# Side-chain swaps in a nanobody against a bacterial DUF4276 family protein

The surface covered by this nanobody, on a bacterial DUF4276 family protein, was largely helical, with a short strand and adjoining loops. One part combined basic side chains with a hydrophobic patch, while the other presented a mixture of acidic, basic and neutral polar groups. All structures and outcomes described here were computed, and no binding was measured.

Target sequence, possibly one domain of the protein: MKRELVVLVADADAEAVVGTLLSKRHKSLGIKPMMEGKDFVIHKHPNRDSGVRTGAVDFLRPFQRDFRRALVIFDHKGCGAEGKNPQDLEHKLEQELKRNGWRDRCAVIVIEPELEAWVWASLHHIARVAGLTIEDLQGILAKYPKNNLGKPVEPKEAWREVLRRGGRKPSAKIFGELAEGVSLSKCQDRAFRKLVAVLRSWFPS

Starting nanobody: QVQLVESGGGLVQAEGSLRLSCLVSGDDYDFFVLGWYRQAPGKQREFVARILTGTQDSYADSVRGRFTISKDNSKKTLYLQMGSLQPEDTAVYYCRLVDFFDYWGQGTQVTVSS

This is the structural model for those sequences.
């Protein structure tokens, strides 16, 4: 009996986000409910983003007969090919996976610049998780250059300041908490939109 | 906003061919999932084919080898080339765009006579 999905991510933070989205946010995503272990498994590459980018084909080879689909997620920042367009990296690795047993059943998501970009979709949720007022959070944000989505260009640096001000340490648990309450429709990042479209196509409710 | 308009349906003899077109109107060309579905009278809508991320195509088992999905970015058009058509391929064919919301066209009728 094949399980539905194997996921390869770079670290525990991405694991927590993806696991929470699949198991707790299925209604908001418009996908069927899925149980970790039974329906999907998430693996972390020991060499993080660059290991995911360069090693996904070999890493995923043993899963080809036991899983219907493969999902590969890594940050553009730290992947070892930052000079390349994120979408080109996605397409290149998808073609490599396709040639190596994942035809019609894989997707690659390259987050630009990094996972923390997705944190910034809902300020009131961030403030609640970090233990800050909206005013405090807006004061922190005012220090950072913004991209065309109104998010910090350096989202990890801004996120670390939020956690420090709120007296919390970075952890995968915090990313799980964020994913549980974040407004998914407000996250307009290209990579997130791709992830949602892929999941909705593969696992319709 | 996004609109999908199908065309190219019609009446065709068994073993014949048709090409369906779906014109996608909207500003954003980074549509990650485009596909074709069909619905025969009295049946539920079913998957036919899709392009995932522009690099991967997949097909229902019943059409694999007979149908080919493709797109032309310059014309903003998704295609379904249908060959070796059989009477059981008779249905209304719908273009679908999957984003955070689903977008569907109005459908185009394909009728395959025996």
């Amino acid at each position: 009996m094949k399980r539905e999905l194997v996921v390869l991510v770079a670290d525990a933070d991405a694991e927590a986000v993806v696991g929470t989205l699949l198991s707790k946010r299925h209604k908001s995503l418009g996908i069927k409910p899925m149980m970790e272990g039974k329906d999907f498994v998430i693996h972390k590459h020991p060499n993080r983003d660059s290991g995911v980018r360069t090693g996904a084909v070999d890493f995923l080879r043993p899963f080809q007969r036991d899983f219907r689909r493969a999902l590969v997620i890594f940050d553009h920042k730290g992947c070892g090919a930052e000079g390349k367009n994120p979408q080109d990296l996605e397409h290149k690795l998808e073609q490599e996976l396709k040639r190596n047993g994942w035809r019609d059943r894989c997707a690659v998501i390259v987050i630009e610049p990094e996972l923390e970009a997705w944190v910034w979709a809902s300020l009131h949720h961030i403030a609640r998780v970090a233990g800050l007022t909206i005013e405090d959070l807006q004061g922190i944000l005012a220090k950072y250059p913004k991209n065309n989505l109104g998010k910090p260009v350096e989202p990890k640096e801004a996120w670390r300041e939020v956690l420090r001000r709120g007296g919390r340490k970075p952890s995968a648990k915090i990313f799980g908490e964020l994913a549980e309450g974040v407004s998914l429709s407000k996250c307009q990042d290209r990579a997130f939109r791709k992830l949602v479209a892929v999941l909705r196509s593969w696992f319709p409710s | 906003q996004v609109q999908l308009v199908e065309s190219g349906g019609g009446l065709v003899q068994a073993e014949g061919s048709l090409r369906l077109s779906c014109l996608v109107s909207g500003d954003d060309y980074d549509f990650f999932v485009l596909g074709w579905y069909r619905q025969a009278p009295g049946k539920q809508r079913e998957f036919v084919a899709r392009i995932l991320t522009g690099t991967q195509d997949s097909y229902a088992d019943s059409v694999r080898g007979r149908f080919t999905i493709s797109k032309d970015n310059s014309k903003k058009t998704l295609y379904l080339q249908m060959g070796s058509l059989q009477p059981e391929d008779t249905a209304v064919y719908y273009c679908r765009l999957v984003d955070f919301f689903d977008y569907w066209g109005q459908g185009t009728q394909v009728t395959v006579s025996s």

Residues were numbered sequentially along each chain, without an antibody numbering scheme. Initially, the binder's CDR1 lay along the target helix bearing R190, R193, K194, A197 and S201. CDR2 stretched from target V198 and W202 to H91, E94 and D104, and CDR3 covered the region around target L184, V196 and R200. Each variant carried one swap and was compared with the current lead, the best design up to that point.

## D to T at position 102

Predicted binding was much weaker after the swap of D to T at position 102. In the starting CDR3, D102 formed a salt bridge with target R200, whereas the variant could not be placed reliably on the target. Threonine has no charge, so loss of the ion pair was the likely cause.

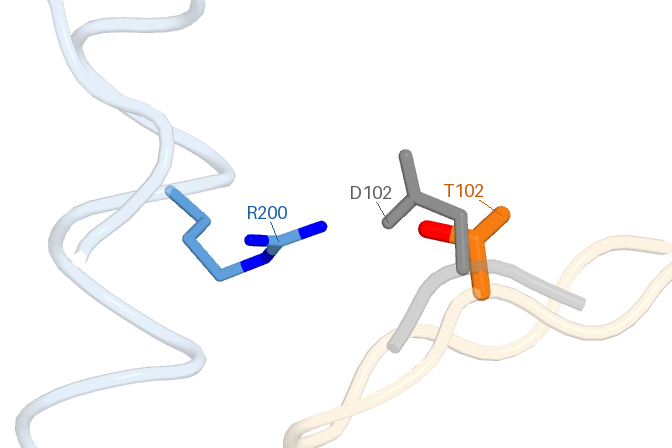
D to T at position 102, with the old side chain in gray, the new one in orange and target R200 in blue. These views use one predicted model apiece and draw its polar contacts as dashes; some don't hold up in repeat predictions, and the text doesn't count them.

## V to I at position 33

The calculation strongly disfavored V to I at position 33. V33, in CDR1, rested against target A197 and S201, and no dependable binding mode emerged with isoleucine. Such small target side chains allow a close approach to the helix, which may have left no room for an extra carbon.

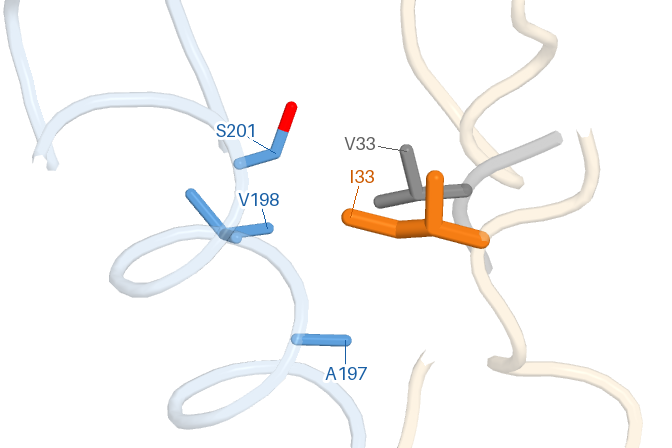
V to I at position 33, beside target A197, V198 and S201.

## Q to I at position 56

The swap of Q to I at position 56 was predicted to be advantageous, and this variant became the current lead. In CDR2, Q56 had touched target C106 and hydrogen-bonded to its backbone. Isoleucine instead lay against target E94, K98 and D104, while binder D57 gained a salt bridge with K98. Charged residues also have nonpolar carbon segments, and covering these, together with the new ion pair, plausibly outweighed the lost hydrogen bond.

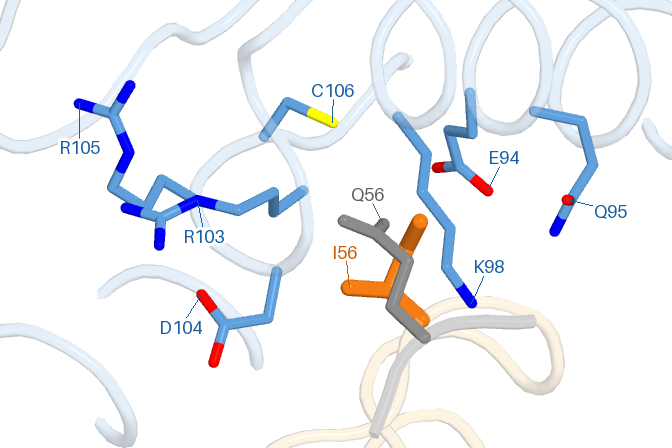
Q to I at position 56, among target E94, K98, D104 and C106.

## I to T at position 56

The variant with I to T at position 56 was inferior by the score. Threonine kept the contact with target D104 but no longer reached E94 or K98. Both side chains branch at the beta carbon, so the advantage of isoleucine probably lay in its greater length and nonpolar surface.

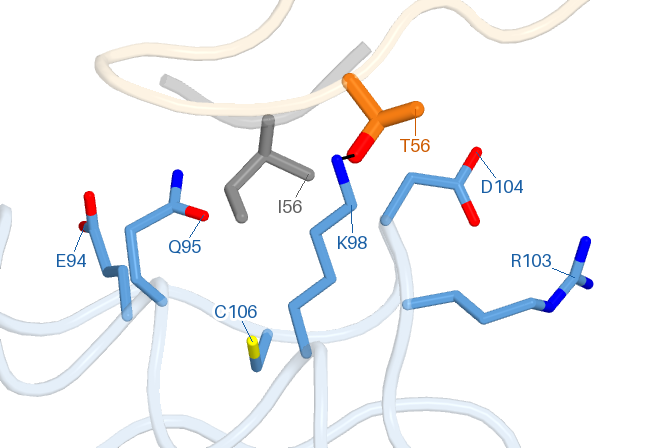
I to T at position 56, with target E94, K98 and D104.

## S to R at position 58

With S to R at position 58, the nanobody was predicted to bind more weakly. The CDR2 serine sat against target D104, and arginine kept that contact while adding a salt bridge to it. However, it also brought positive charge close to target R69, and binder D57 lost its pairing with target K98. These costs apparently exceeded the value of the new bridge.

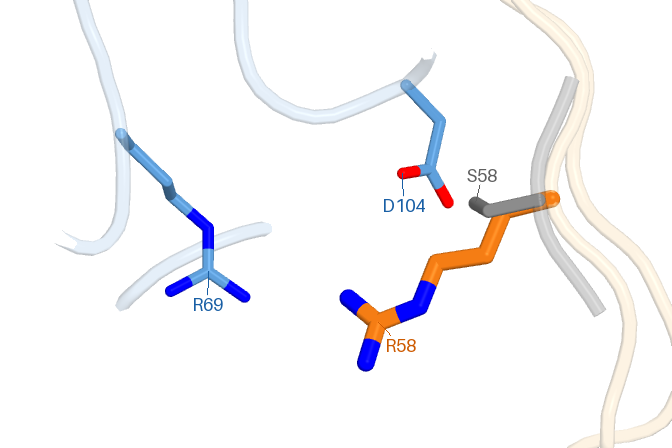
S to R at position 58, near target R69 and D104.

## I to E at position 56

Swapping I to E at position 56 was predicted to be severely damaging. Isoleucine had fitted among target E94, K98 and D104, but the glutamate variant yielded no trustworthy complex. Although the lysine offered a possible partner, a carboxylate here would probably be repelled by the two acidic residues and be costly to strip of water.

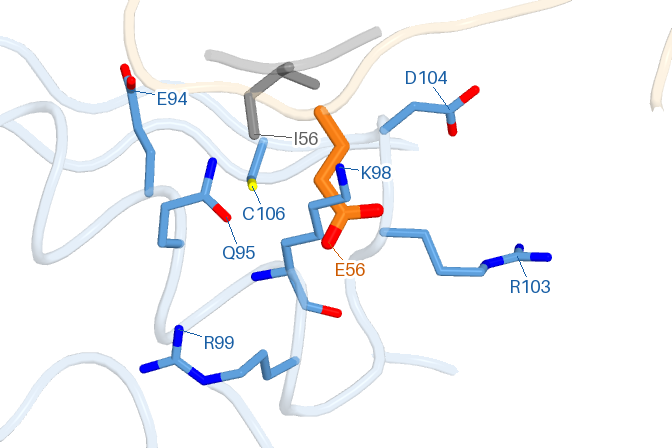
I to E at position 56, overlaid on the earlier design's pose, with target E94, K98 and D104.

## S to Y at position 58

The swap of S to Y at position 58 was disfavored by the calculation. Tyrosine touched target D104 as serine had, but binder L52 lost contact with target W202, and binder T55 lost its hydrogen bond to target E94. As with arginine, a large side chain here seemed to disturb the rest of CDR2.

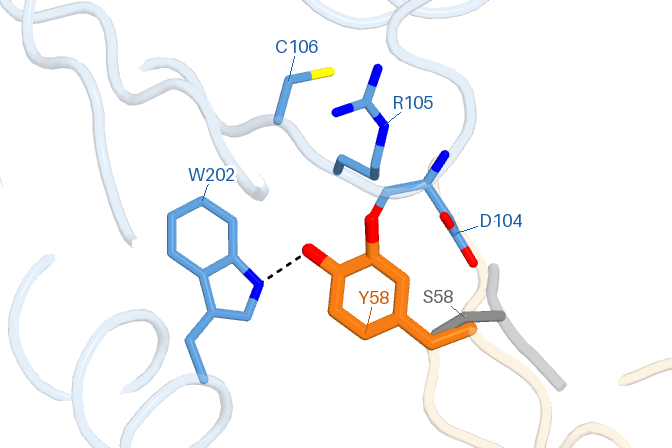
S to Y at position 58, with target D104, C106 and W202.

## V to W at position 98

The variant carrying V to W at position 98 was far inferior by the score. In the current lead, this CDR3 valine leaned on target R200; with tryptophan, the nanobody's placement was uncertain. The indole ring was probably too bulky for the space beside the helix.

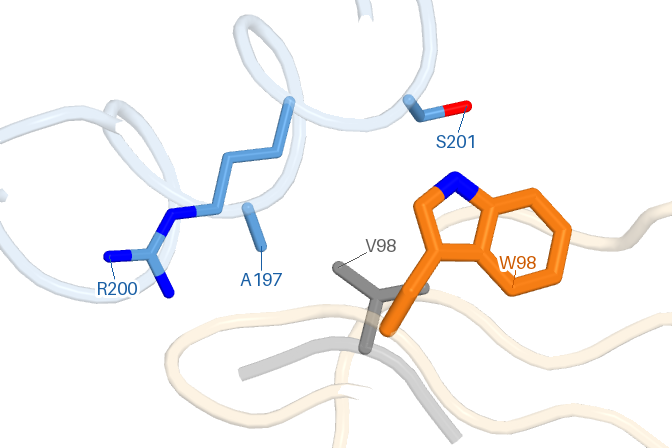
V to W at position 98, facing target A197, R200 and S201.

## F to D at position 32

Predicted binding became far weaker with F to D at position 32. The CDR1 phenylalanine had spread across target R190, R193, K194 and A197, and no convincing arrangement was found for its replacement. An acid might seem suited to so basic a patch, but the site appeared to need nonpolar cover for the long stems of those side chains.

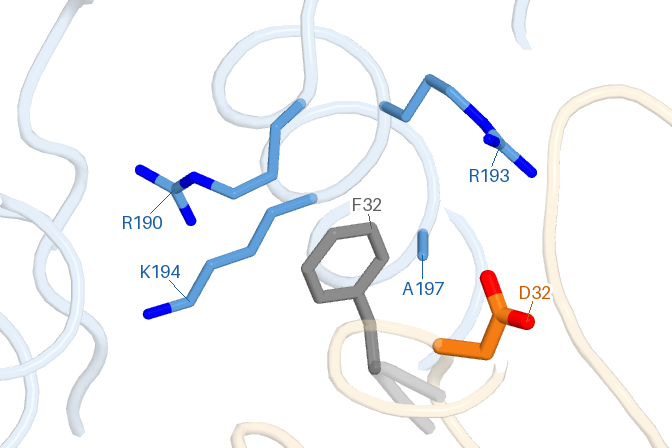
F to D at position 32, alongside target R190, R193, K194 and A197.

## T to V at position 55

The calculation favored T to V at position 55, which joined I56 in the current lead. In CDR2, T55 had touched target H91 and hydrogen-bonded to E94 and, through its own backbone, to Q95. Valine packed against all three, although the salt bridge between binder D57 and target K98 disappeared. Since valine has a methyl where threonine has a hydroxyl, the result suggested that nonpolar contact with this helix was worth more than polar bonds competing with water.

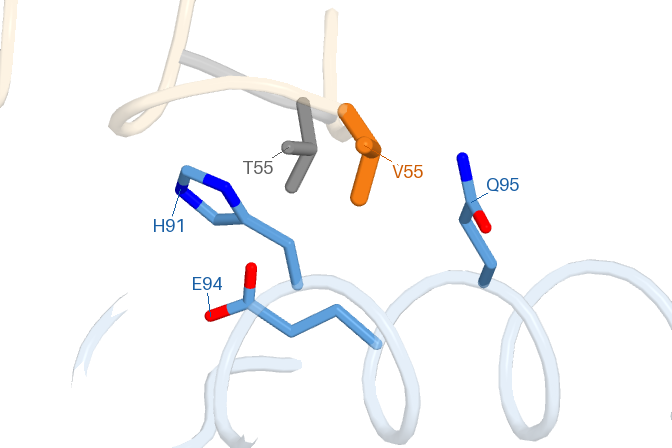
T to V at position 55, next to target H91, E94 and Q95.

## T to D at position 53

The swap of T to D at position 53 was predicted to be highly damaging. This CDR2 threonine had contacted target K194 and made a backbone hydrogen bond to target H91. Aspartate hydrogen-bonded to target Q87 and H91 but came close to the acidic E90, and binder L52 lost its contact with target W202. Repulsion and lost packing probably outweighed the hydrogen bonding.

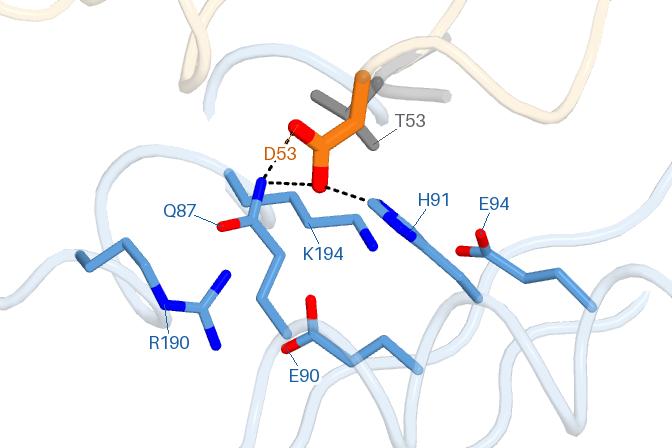
T to D at position 53, among target Q87, E90, H91 and K194.

## T to Y at position 53

With T to Y at position 53, the design was predicted to bind much more weakly. Threonine had fitted between target H91 and K194, whereas the tyrosine complex was too uncertain for contacts to be assigned. A large ring may not have fitted where the two target helices met.

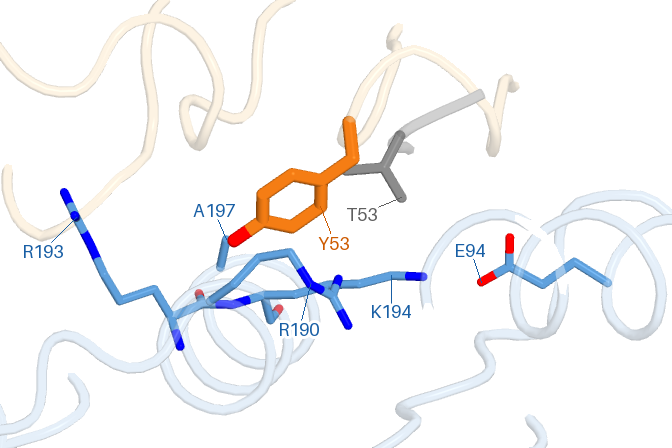
T to Y at position 53, with target E94, R190 and K194.

## R to S at position 50

By the score, R to S at position 50 was inferior to the current lead. Arginine reached from CDR2 to target S201, while serine made no persistent contact, and binder L52 again parted from target W202. The long side chain may have both spanned the gap and supported the neighboring leucine.

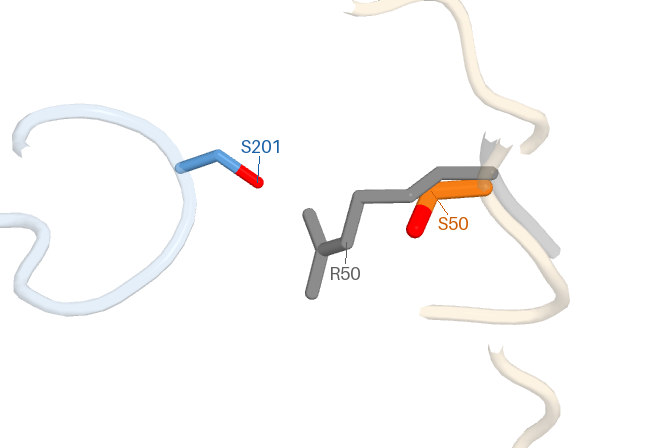
R to S at position 50, opposite target S201.

## F to L at position 32

Predicted binding was much stronger with F to L at position 32, and the swap was carried forward with V55 and I56. Phenylalanine had covered target R190, R193 and K194. Leucine touched only R193, but the adjacent binder residue F31 now settled against all three. The smaller side chain apparently let its neighbor take over the patch while, unlike aspartate, keeping the site nonpolar.

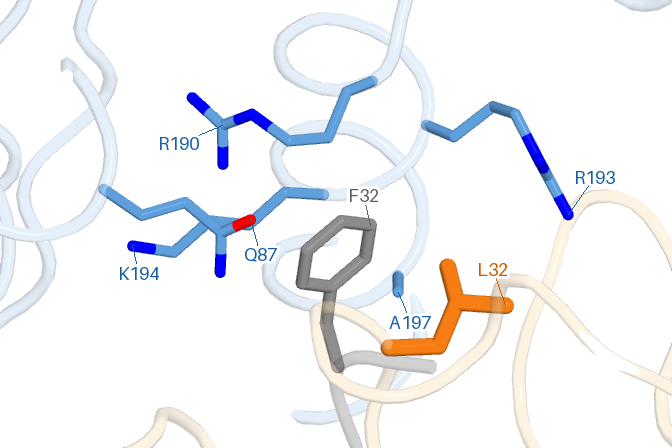
F to L at position 32, beside target R190, R193 and K194.

## R to T at position 50

The swap of R to T at position 50 was heavily disfavored by the calculation. In the current lead, arginine lay against target S201 and hydrogen-bonded to its backbone; threonine only grazed that residue. Binder L52 shifted from target W202 to K194, binder T53 exchanged packing against target E94 and K194 for H91, and binder S58 gained a hydrogen bond to target D104. Both short replacements thus cost the W202 contact, suggesting that arginine helped to position CDR2.

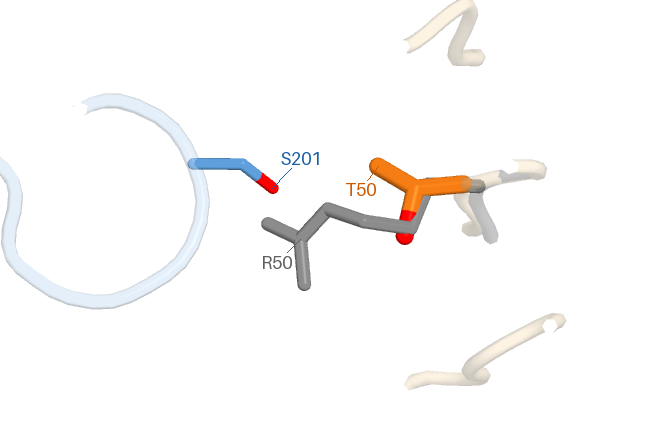
R to T at position 50, with target S201.

## V to M at position 33

The variant with V to M at position 33 was predicted to bind far more weakly. Valine had contacted target A197 and S201, whereas methionine met V198 and S201. Binder F31, R50 and L52 lost their packing against target K194, S201 and W202, respectively. New contacts from L52 to target K194 and from binder T53 to target H91 evidently did not compensate. As with isoleucine, extra volume seemed to upset a close fit.

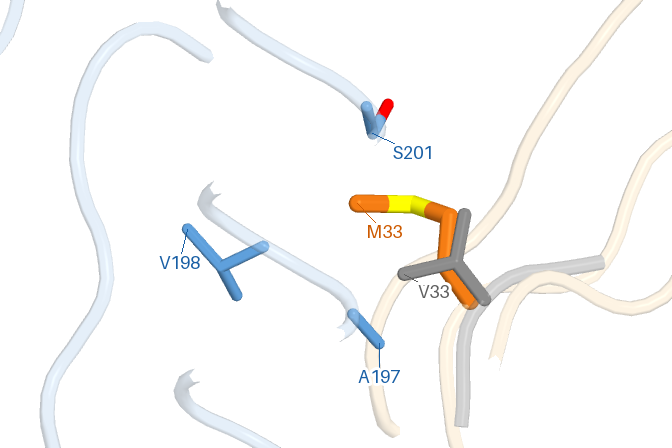
V to M at position 33, near target A197, V198 and S201.

## The resulting design and the preferences of the target

The best design combined F to L at position 32, T to V at position 55 and Q to I at position 56. It was far superior to the starting nanobody by the score, and its interface was predicted with confidence.

Final sequence: QVQLVESGGGLVQAEGSLRLSCLVSGDDYDFLVLGWYRQAPGKQREFVARILTGVIDSYADSVRGRFTISKDNSKKTLYLQMGSLQPEDTAVYYCRLVDFFDYWGQGTQVTVSS

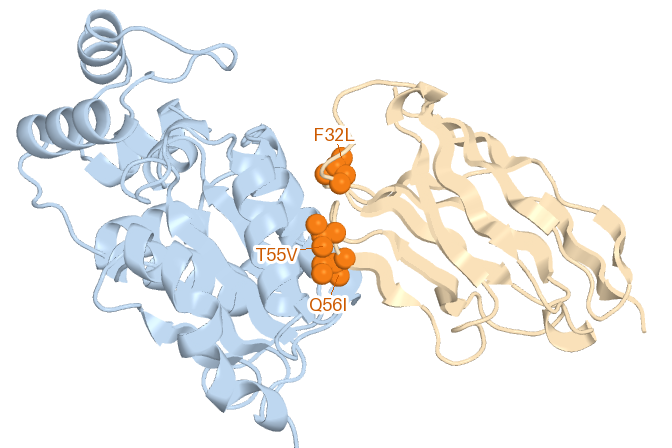
The whole final complex, with the target in pale blue, the binder in pale orange and the side chains that differ from the start as orange spheres.

The predictions favored nonpolar side chains of moderate size, even against charged parts of the target. Binder V55 and I56 covered the surface around target H91, E94, Q95 and K98, while binder L32, with the aromatic F31 beside it, covered the basic patch around target R193. Binder L52 met target V198 and W202, binder F100 lay against target L184, F192 and V196, and binder D99 paired with target R193, although these three binder positions were never varied.

Elsewhere in the binder, the calculation preferred an acid at position 102 for target R200, a long arginine at position 50 for target S201, and the compact residues V33, T53, S58 and V98. It disfavored added bulk at those compact sites, shorter residues at position 50, and acids at positions 32, 53 and 56. New hydrogen bonds or salt bridges brought no predicted benefit when they came with a nearby like charge or with the loss of packing against target W202.